# Mutating a nanobody against a Clostridium perfringens toxin

The target is a PemK/MazF family toxin from a type II toxin-antitoxin system of Clostridium perfringens. The site is a largely helical surface bordered by strands and loops, and the binder is a 124-residue nanobody.

Target sequence: MARKIDTRFKRGDVLLIDLGQEVKGSEQKGKRPCVVISNNRGNGFSPVLTVLSITSQQKAAIPTHVEIEKSLENGLTYDKSLVLAEQVRTISKERVIRKFGTLSEDDMQKVDKAIMKSLFN

Starting nanobody: DVQLVESGGGLVHPGGSLRLSCAASGRTDSIYIMGWFRQAPGKDREFVAAISWSTGTAYYADSVQGRFTISRDNDKNSVYLQMNSLKPEDTAVYYCAAISAAKLLSSRSLLAYWGRGTQVTVSS

Co-folded model of the target and the binder:
């Protein structure tokens, strides 16, 4: 018998995730907002999610940084935030603290393009 | 992790049509995007089209917009490229490509995978 699909998390969800203290160098640590980019079949059946970090800090304008405006739907609190498409993490669902909201389809298309730019060259 | 196999290439006259297929095997449960690139003799490899695995949203290079259609079949782990109104300039080796998650803790988890390519020749 197949197990029930976990419906808590889907592509585009903005989550607060505990990245922990076990990081090296200048890697992000602590509790950070992240967006889910893994596909929904994996999100339903896997114990892990693939996510990108989100920051409100100013960063250089490069093709892998995607600017997102806050909205009621995405739950971000700063007027502008950056999705860092080069900062990909696979994390256990146990690290998720809560959900802020979900990015729009338009914003997720920008994320898709940034990822393709980063990896397909 | 992911193996990609293209098929459907061949010789066709200008104005004709071809349909390329790409089947993915291996660790296919984490595919994020699949698509097509092409490389003509003496030129750099260039983007043709891609499709989001979750949503089916399609992306096209300007040179093929309106003539080519990308589609997916998630159950068969396959992506298709319908190529219409073919021109001699479309002659190239077409490569299937995928971005999929690698299973690596605390490190970069997306990788690009490439097929071996299939020849498309548009000639009188």

Numbering runs sequentially along each chain, without an antibody numbering scheme. Every structure here, and every gain, loss or lack of change in binding, is a computed estimate rather than a measurement. Each step mutates the working design, the best nanobody up to that point.

## I33T/Y59P/L110V

How does I33T/Y59P/L110V look for binding?

Very poor: predicted binding deteriorates sharply, and the mutations are dropped. Beforehand, the binder's I33 in CDR1 rests on the target's D112 and M116. Y59 in CDR2 covers target Q109, D112, K113 and M116 and hydrogen bonds to D112, while L110 in CDR3 meets target I37, V88, I115 and L119. The variant cannot be placed reliably. All three side chains shrink, which probably costs packing, but their effects cannot be separated.

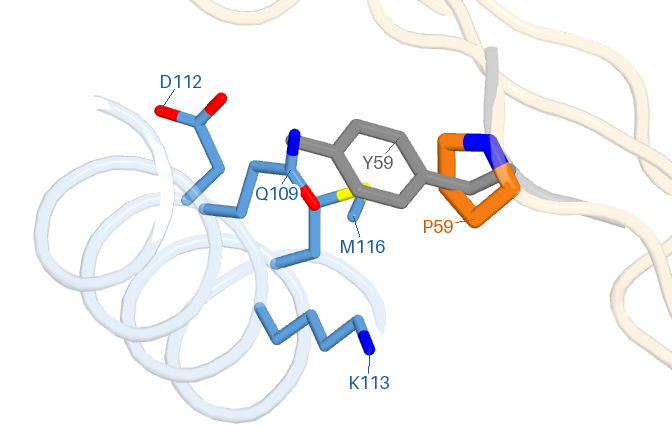
Y59P, overlaid on the earlier pose, beside target Q109, D112, K113 and M116, with the old side chain gray, the new one orange and target residues blue. Each close-up shows one of several predicted models, with close polar atoms joined by dashes; only those that persist from model to model count as bonds in the text.

## S52N/S100A

What does S52N/S100A do to binding?

It strengthens predicted binding and becomes the working design. In CDR2, S52 only grazes the target's R11 and D112, whereas the longer asparagine hydrogen bonds to D112. CDR3 position 100 has no lasting contact as serine or alanine. The new bond is a plausible explanation, though neither mutation is tested alone.

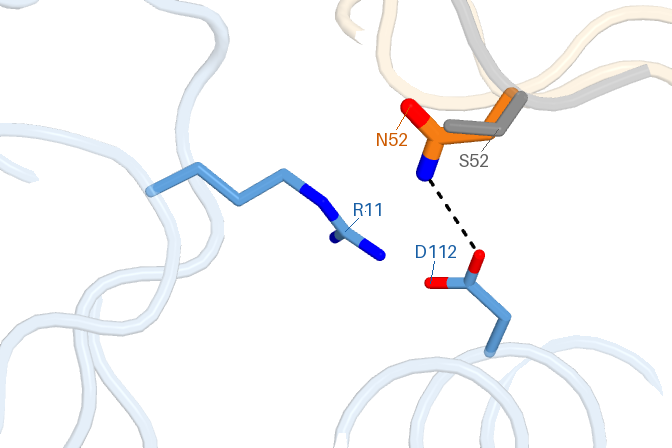
S52N with target R11 and D112.

## D29E

Could you tell me whether D29E improves affinity for the target?

No, predicted affinity is steady, so D29 stays. With either acid, this CDR1 position hydrogen bonds through its backbone to the target's N39. A longer side chain presumably adds little to a contact made by the main chain.

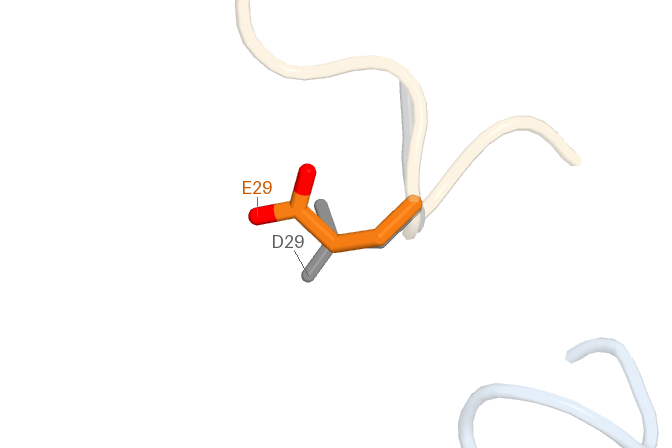
D29E, with no target residue near enough to be drawn.

## A97Y

If the binder carried A97Y, would it bind more strongly?

No, modelled binding would stay about the same, and alanine is kept. Both residues, at the base of CDR3, touch the target's F120. With tyrosine, the binder's A50 gains contact with target M116, but its I99 loses target I115 and M116. The larger ring seems to redistribute packing without adding to it.

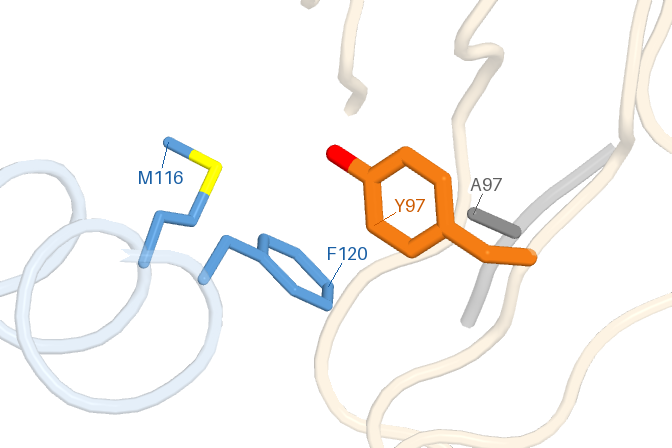
A97Y with target M116 and F120.

## Y32F/R108Y/S109R

Does Y32F/R108Y/S109R sacrifice binding strength?

Yes, predicted strength falls, and the set is discarded. Y32 in CDR1 lies against the target's I37 and I115 and hydrogen bonds to D112. Phenylalanine, lacking the hydroxyl, loses that bond and sits against target I37, S38 and T50. In CDR3, Y108 reaches target T90 where arginine had no stable partner, while R109 gives up serine's faint contact with target V88. Any of the three could be responsible.

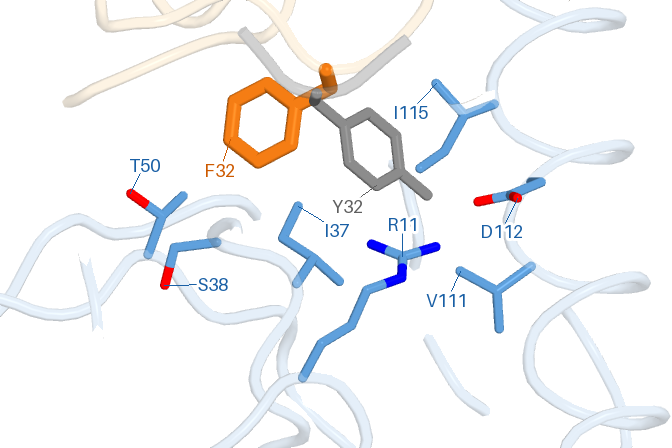
Y32F among target I37, S38, T50, D112 and I115.

## N52S/S54D

Before I order N52S/S54D, does it hurt binding?

Yes, binding is predicted to suffer badly, so the pair is left out. Back as serine, CDR2 position 52 loses its hydrogen bond to the target's D112 and only brushes that residue and R11. The binder's Y32 loses its bond to D112 too. D54 keeps serine's contact with target N39 and its bond to the N40 backbone, and adds packing against N40. The lost bonds may matter, but the two mutations are not separated here.

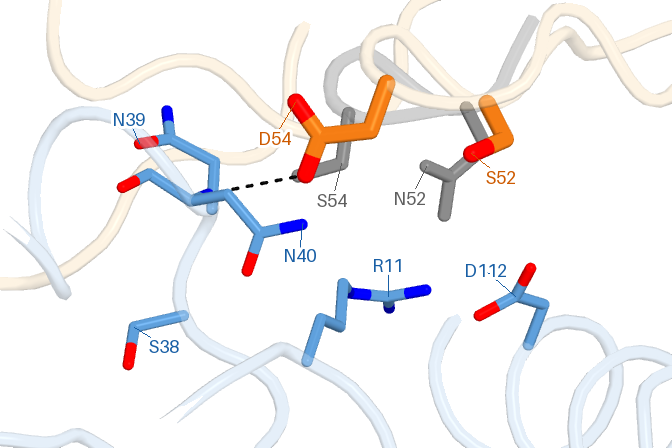
N52S/S54D beside target R11, N39, N40 and D112.

## I33V/Y59S/A112E

How does binding look with I33V/Y59S/A112E?

Very poor: the prediction is far worse, and the working design stands. No dependable pose emerges. Valine trims the binder's I33, which sat on target D112 and M116, and serine removes the Y59 ring that spanned target Q109, D112, K113 and M116. In CDR3, glutamate puts a charge where the binder's A112 met the nonpolar target residues L119 and F120. Each is a plausible cost.

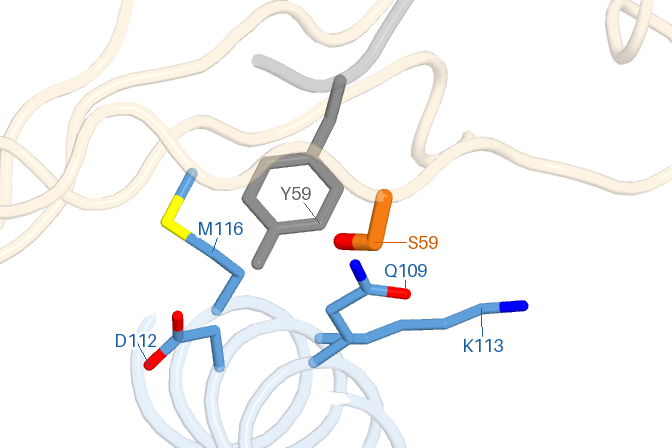
Y59S with target Q109, D112, K113 and M116.

## L110H

What does L110H do to binding?

It greatly weakens predicted binding, and leucine stays. In the working design, this CDR3 leucine sits against the target's V88 and L119. Histidine touches V88 and I115 and hydrogen bonds to the backbone of target A85, but the pose shifts. The binder's F47 picks up target M116, while its A97 and I99 leave target F120 and its Y32 loses the bond to target D112. A polar ring appears to fit this greasy patch badly.

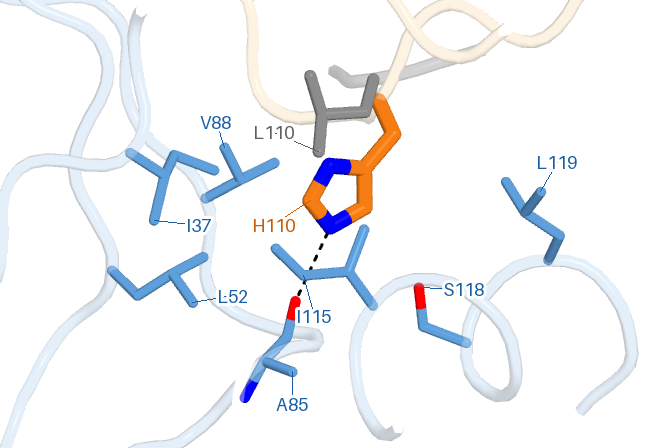
L110H near target A85, V88, I115 and L119.

## S107N

Can you say whether S107N improves affinity?

It does not: computed affinity holds level, so serine remains. This CDR3 serine skims the target's V88, and asparagine skims both V88 and E27. Elsewhere, binder A50 gains target M116, and binder S54 loses its bond to the target's N40 backbone. The side chain seems too peripheral to matter much.

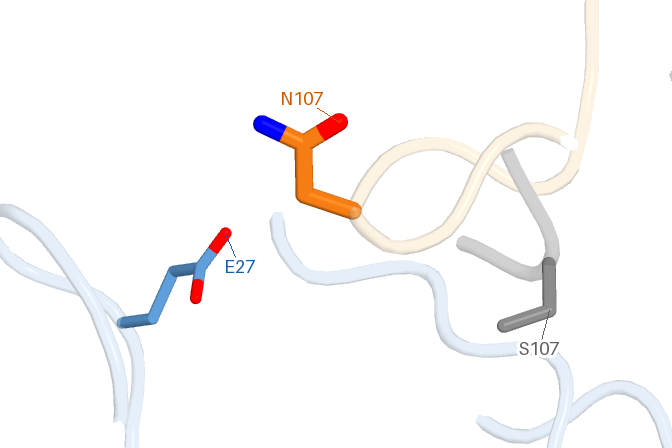
S107N near target E27, with the old binder overlaid on the new pose.

## N52D

Would the binder hold on more tightly if it carried N52D?

No, it is predicted to bind far more weakly, and N52 is retained. Asparagine in this CDR2 position hydrogen bonds to the target's D112. Aspartate is nearly the same shape but cannot donate that bond, and it brings a negative charge close to D112. It does form a salt bridge with target R11, yet the lost bond and the repulsion apparently outweigh that.

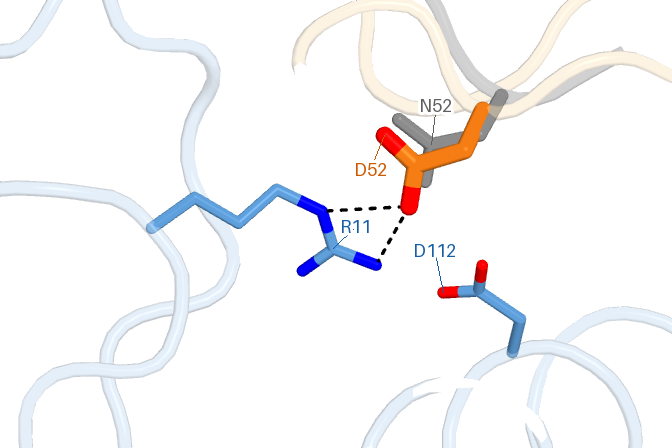
N52D with target R11 and D112.

## A101G/S107A/R108S

Does A101G/S107A/R108S give up binding strength?

No, predicted strength is preserved, but without a gain the set is not adopted. In CDR3, A101 lightly touches the target's T50, S107 lightly touches its V88, and R108 has no regular partner. None of the replacements makes a lasting contact, so there was probably little to lose.

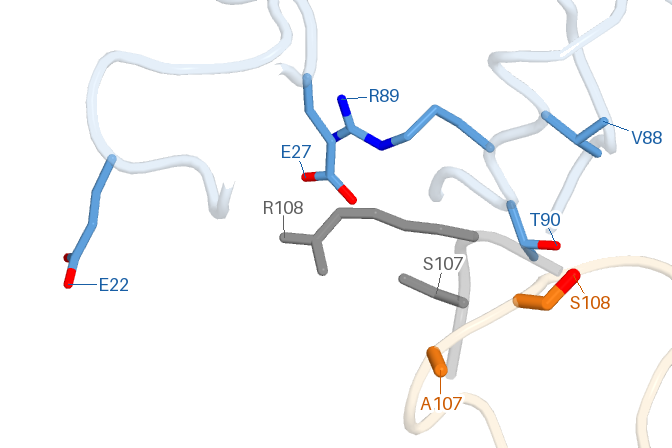
S107A/R108S near target E22, E27, V88, R89 and T90.

## Y32I

Before Y32I goes on the order sheet, does it hurt binding?

No, it is predicted to help, and it joins the working design. Isoleucine in CDR1 keeps tyrosine's contact with the target's I37 but gives up I115 and the hydrogen bond to D112. The gains lie in CDR2: A50 meets target M116, N52 meets target R11, and T57 hydrogen bonds to target E105, although S54 loses its packing on target N39. A compact, branched side chain may let the neighboring loop settle better. The tyrosine's bond is evidently dispensable.

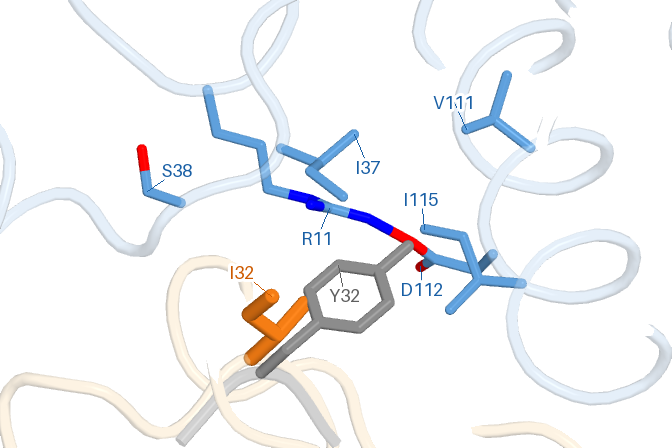
Y32I among target R11, I37, D112 and I115.

## I33A/A102R/L105T

How does I33A/A102R/L105T look for binding?

Very poor: modelled binding falls steeply, and none of it is kept. The variant has no trustworthy pose. Alanine removes most of the I33 side chain that touched target D112 and M116. In CDR3, a bulky arginine replaces A102, whose backbone bonded to target T90, and a small polar threonine replaces L105, which lay against target V48, I91 and S92. Lost packing and crowding are both possible causes.

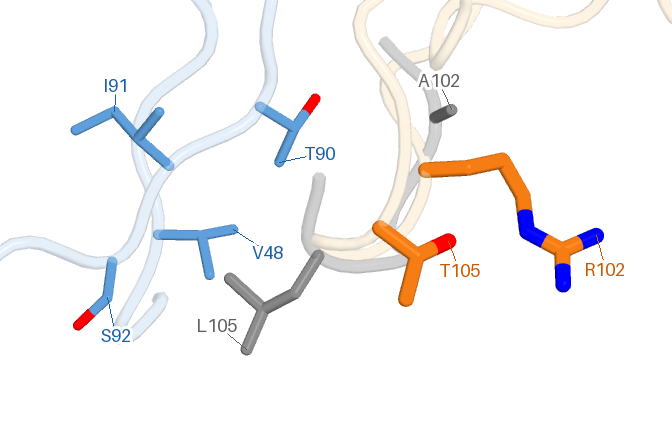
A102R/L105T beside target V48, T90, I91 and S92.

## A112I

What does A112I do to binding?

Nothing notable: predicted binding holds steady, and alanine stays. At this binder position in CDR3, both residues contact the target's L119 and F120. The binder's R108 also gains contact with target E27. There seems to be room for a larger nonpolar group, but no reward for it.

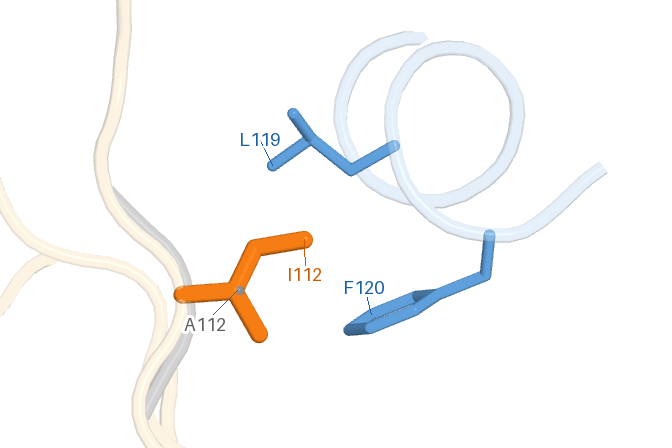
A112I with target L119 and F120.

## I31L/I33E

Could you tell me whether I31L/I33E improves affinity?

No, predicted affinity drops, and the pair is set aside. In CDR1, L31 keeps isoleucine's backbone bond to the target's N39. E33 still touches target D112 and M116, but now places a negative charge next to D112.

Contacts shift elsewhere too. Binder F37, S54 and A58 gain target M116, N39 and Q109 respectively, while binder I32, A50 and T57 lose target I37, M116 and Q109. Repulsion at E33 is the likelier cause, though it is not isolated.

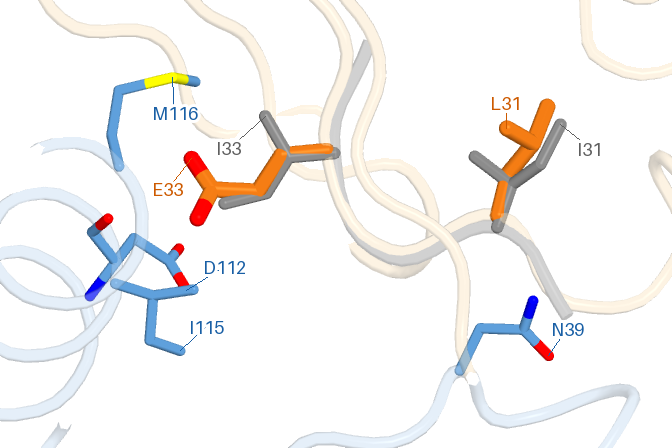
I31L/I33E with target N39, D112, I115 and M116.

## I31L/S54D/S106Y

If the binder carried I31L/S54D/S106Y, would binding get stronger?

Yes, it is expected to, and this becomes the working design. L31 in CDR1 keeps the backbone bond to target N39, and Y106 in CDR3 keeps serine's main-chain bond with target T90. D54 in CDR2 preserves the bond to the target's N40 backbone and adds packing against R11, N39 and N40. Meanwhile, binder N52 loses target R11, and binder L105 loses target V48.

An acid near R11 may be favorable, but no mutation can take sole credit. Both I31L and S54D appeared earlier in losing combinations, so a group's result need not apply to each member.

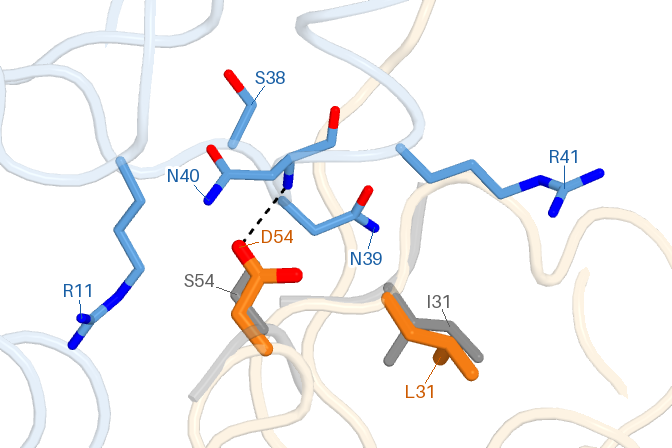
I31L/S54D near target R11, N39, N40 and R41.

## Y106F

Does Y106F sacrifice binding strength?

No, computed strength is preserved, and tyrosine stays in the absence of a gain. Either CDR3 residue pairs its backbone with that of the target's T90, so the hydroxyl appears to contribute little.

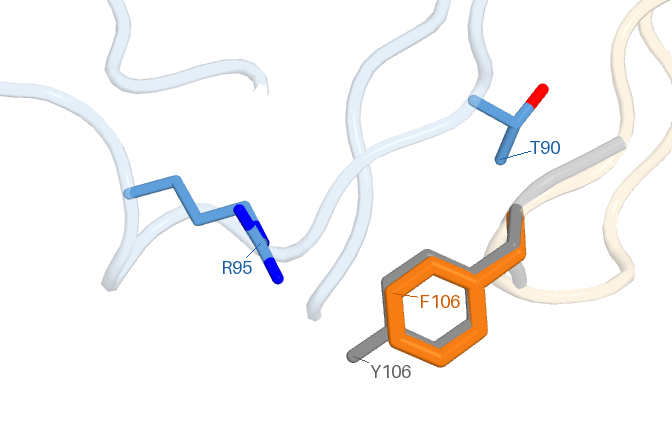
Y106F with target T90 and R95.

## S107A

Before I order S107A, does it hurt binding?

No, it is predicted to be essentially neutral, and serine is kept. In this working design, CDR3 position 107 makes a main-chain hydrogen bond with the target's T90. Alanine makes it too, which likely explains why the hydroxyl is not missed.

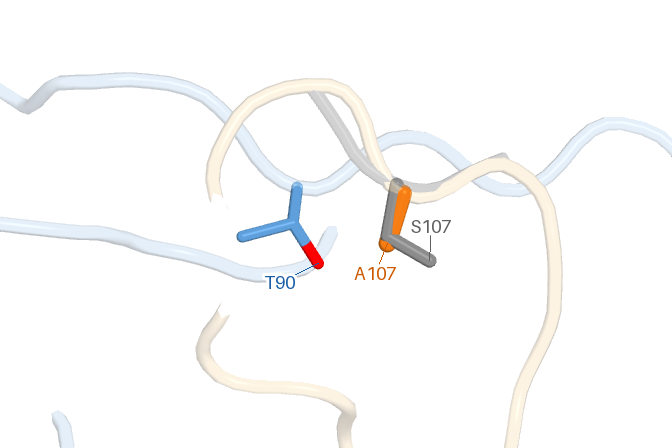
S107A with target T90.

## The final design

The best design overall carries I31L/Y32I/S52N/S54D/S100A/S106Y. It is predicted to bind far better than the starting nanobody, and its interface is modelled with confidence.

Final sequence: DVQLVESGGGLVHPGGSLRLSCAASGRTDSLIIMGWFRQAPGKDREFVAAINWDTGTAYYADSVQGRFTISRDNDKNSVYLQMNSLKPEDTAVYYCAAIAAAKLLYSRSLLAYWGRGTQVTVSS

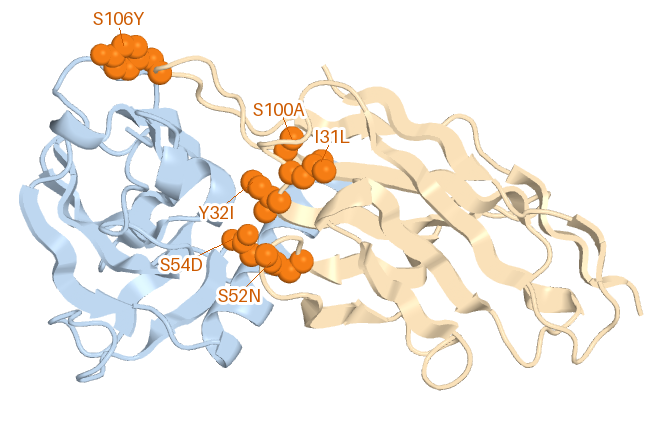
The whole final complex, with the target pale blue, the binder pale orange and the side chains that differ from the start as orange spheres.

## What this target wants from a binder

The predictions favor nonpolar cover for the target's I37, V88, I115, M116, L119 and F120. The binder supplies it through I32, I33, I99 and L110, helped by A50, A97, A112 and the framework residues F37 and W114. Isoleucine does better than tyrosine at binder position 32, and leucine far better than histidine at 110. Extra bulk at 97 or 112 brings no predicted gain.

Around the target's D112, the models favor neutral hydrogen-bond donors, here the binder's N52 and Y59. Avoid an acid at binder position 52, and probably at 33. Aspartate is accommodated at 54, beside target R11, N39 and N40. Shrinking binder I33, Y59 or L105 looks risky, although the evidence comes only from combined mutations.

At the edges, the binder's backbone does much of the work: positions 29 and 31 bond to target N39, and 102, 106 and 107 to target T90. Single swaps at 29, 106 and 107 leave predicted binding about the same, so the predictions favor preserving the loop shapes there while allowing some freedom in those side chains.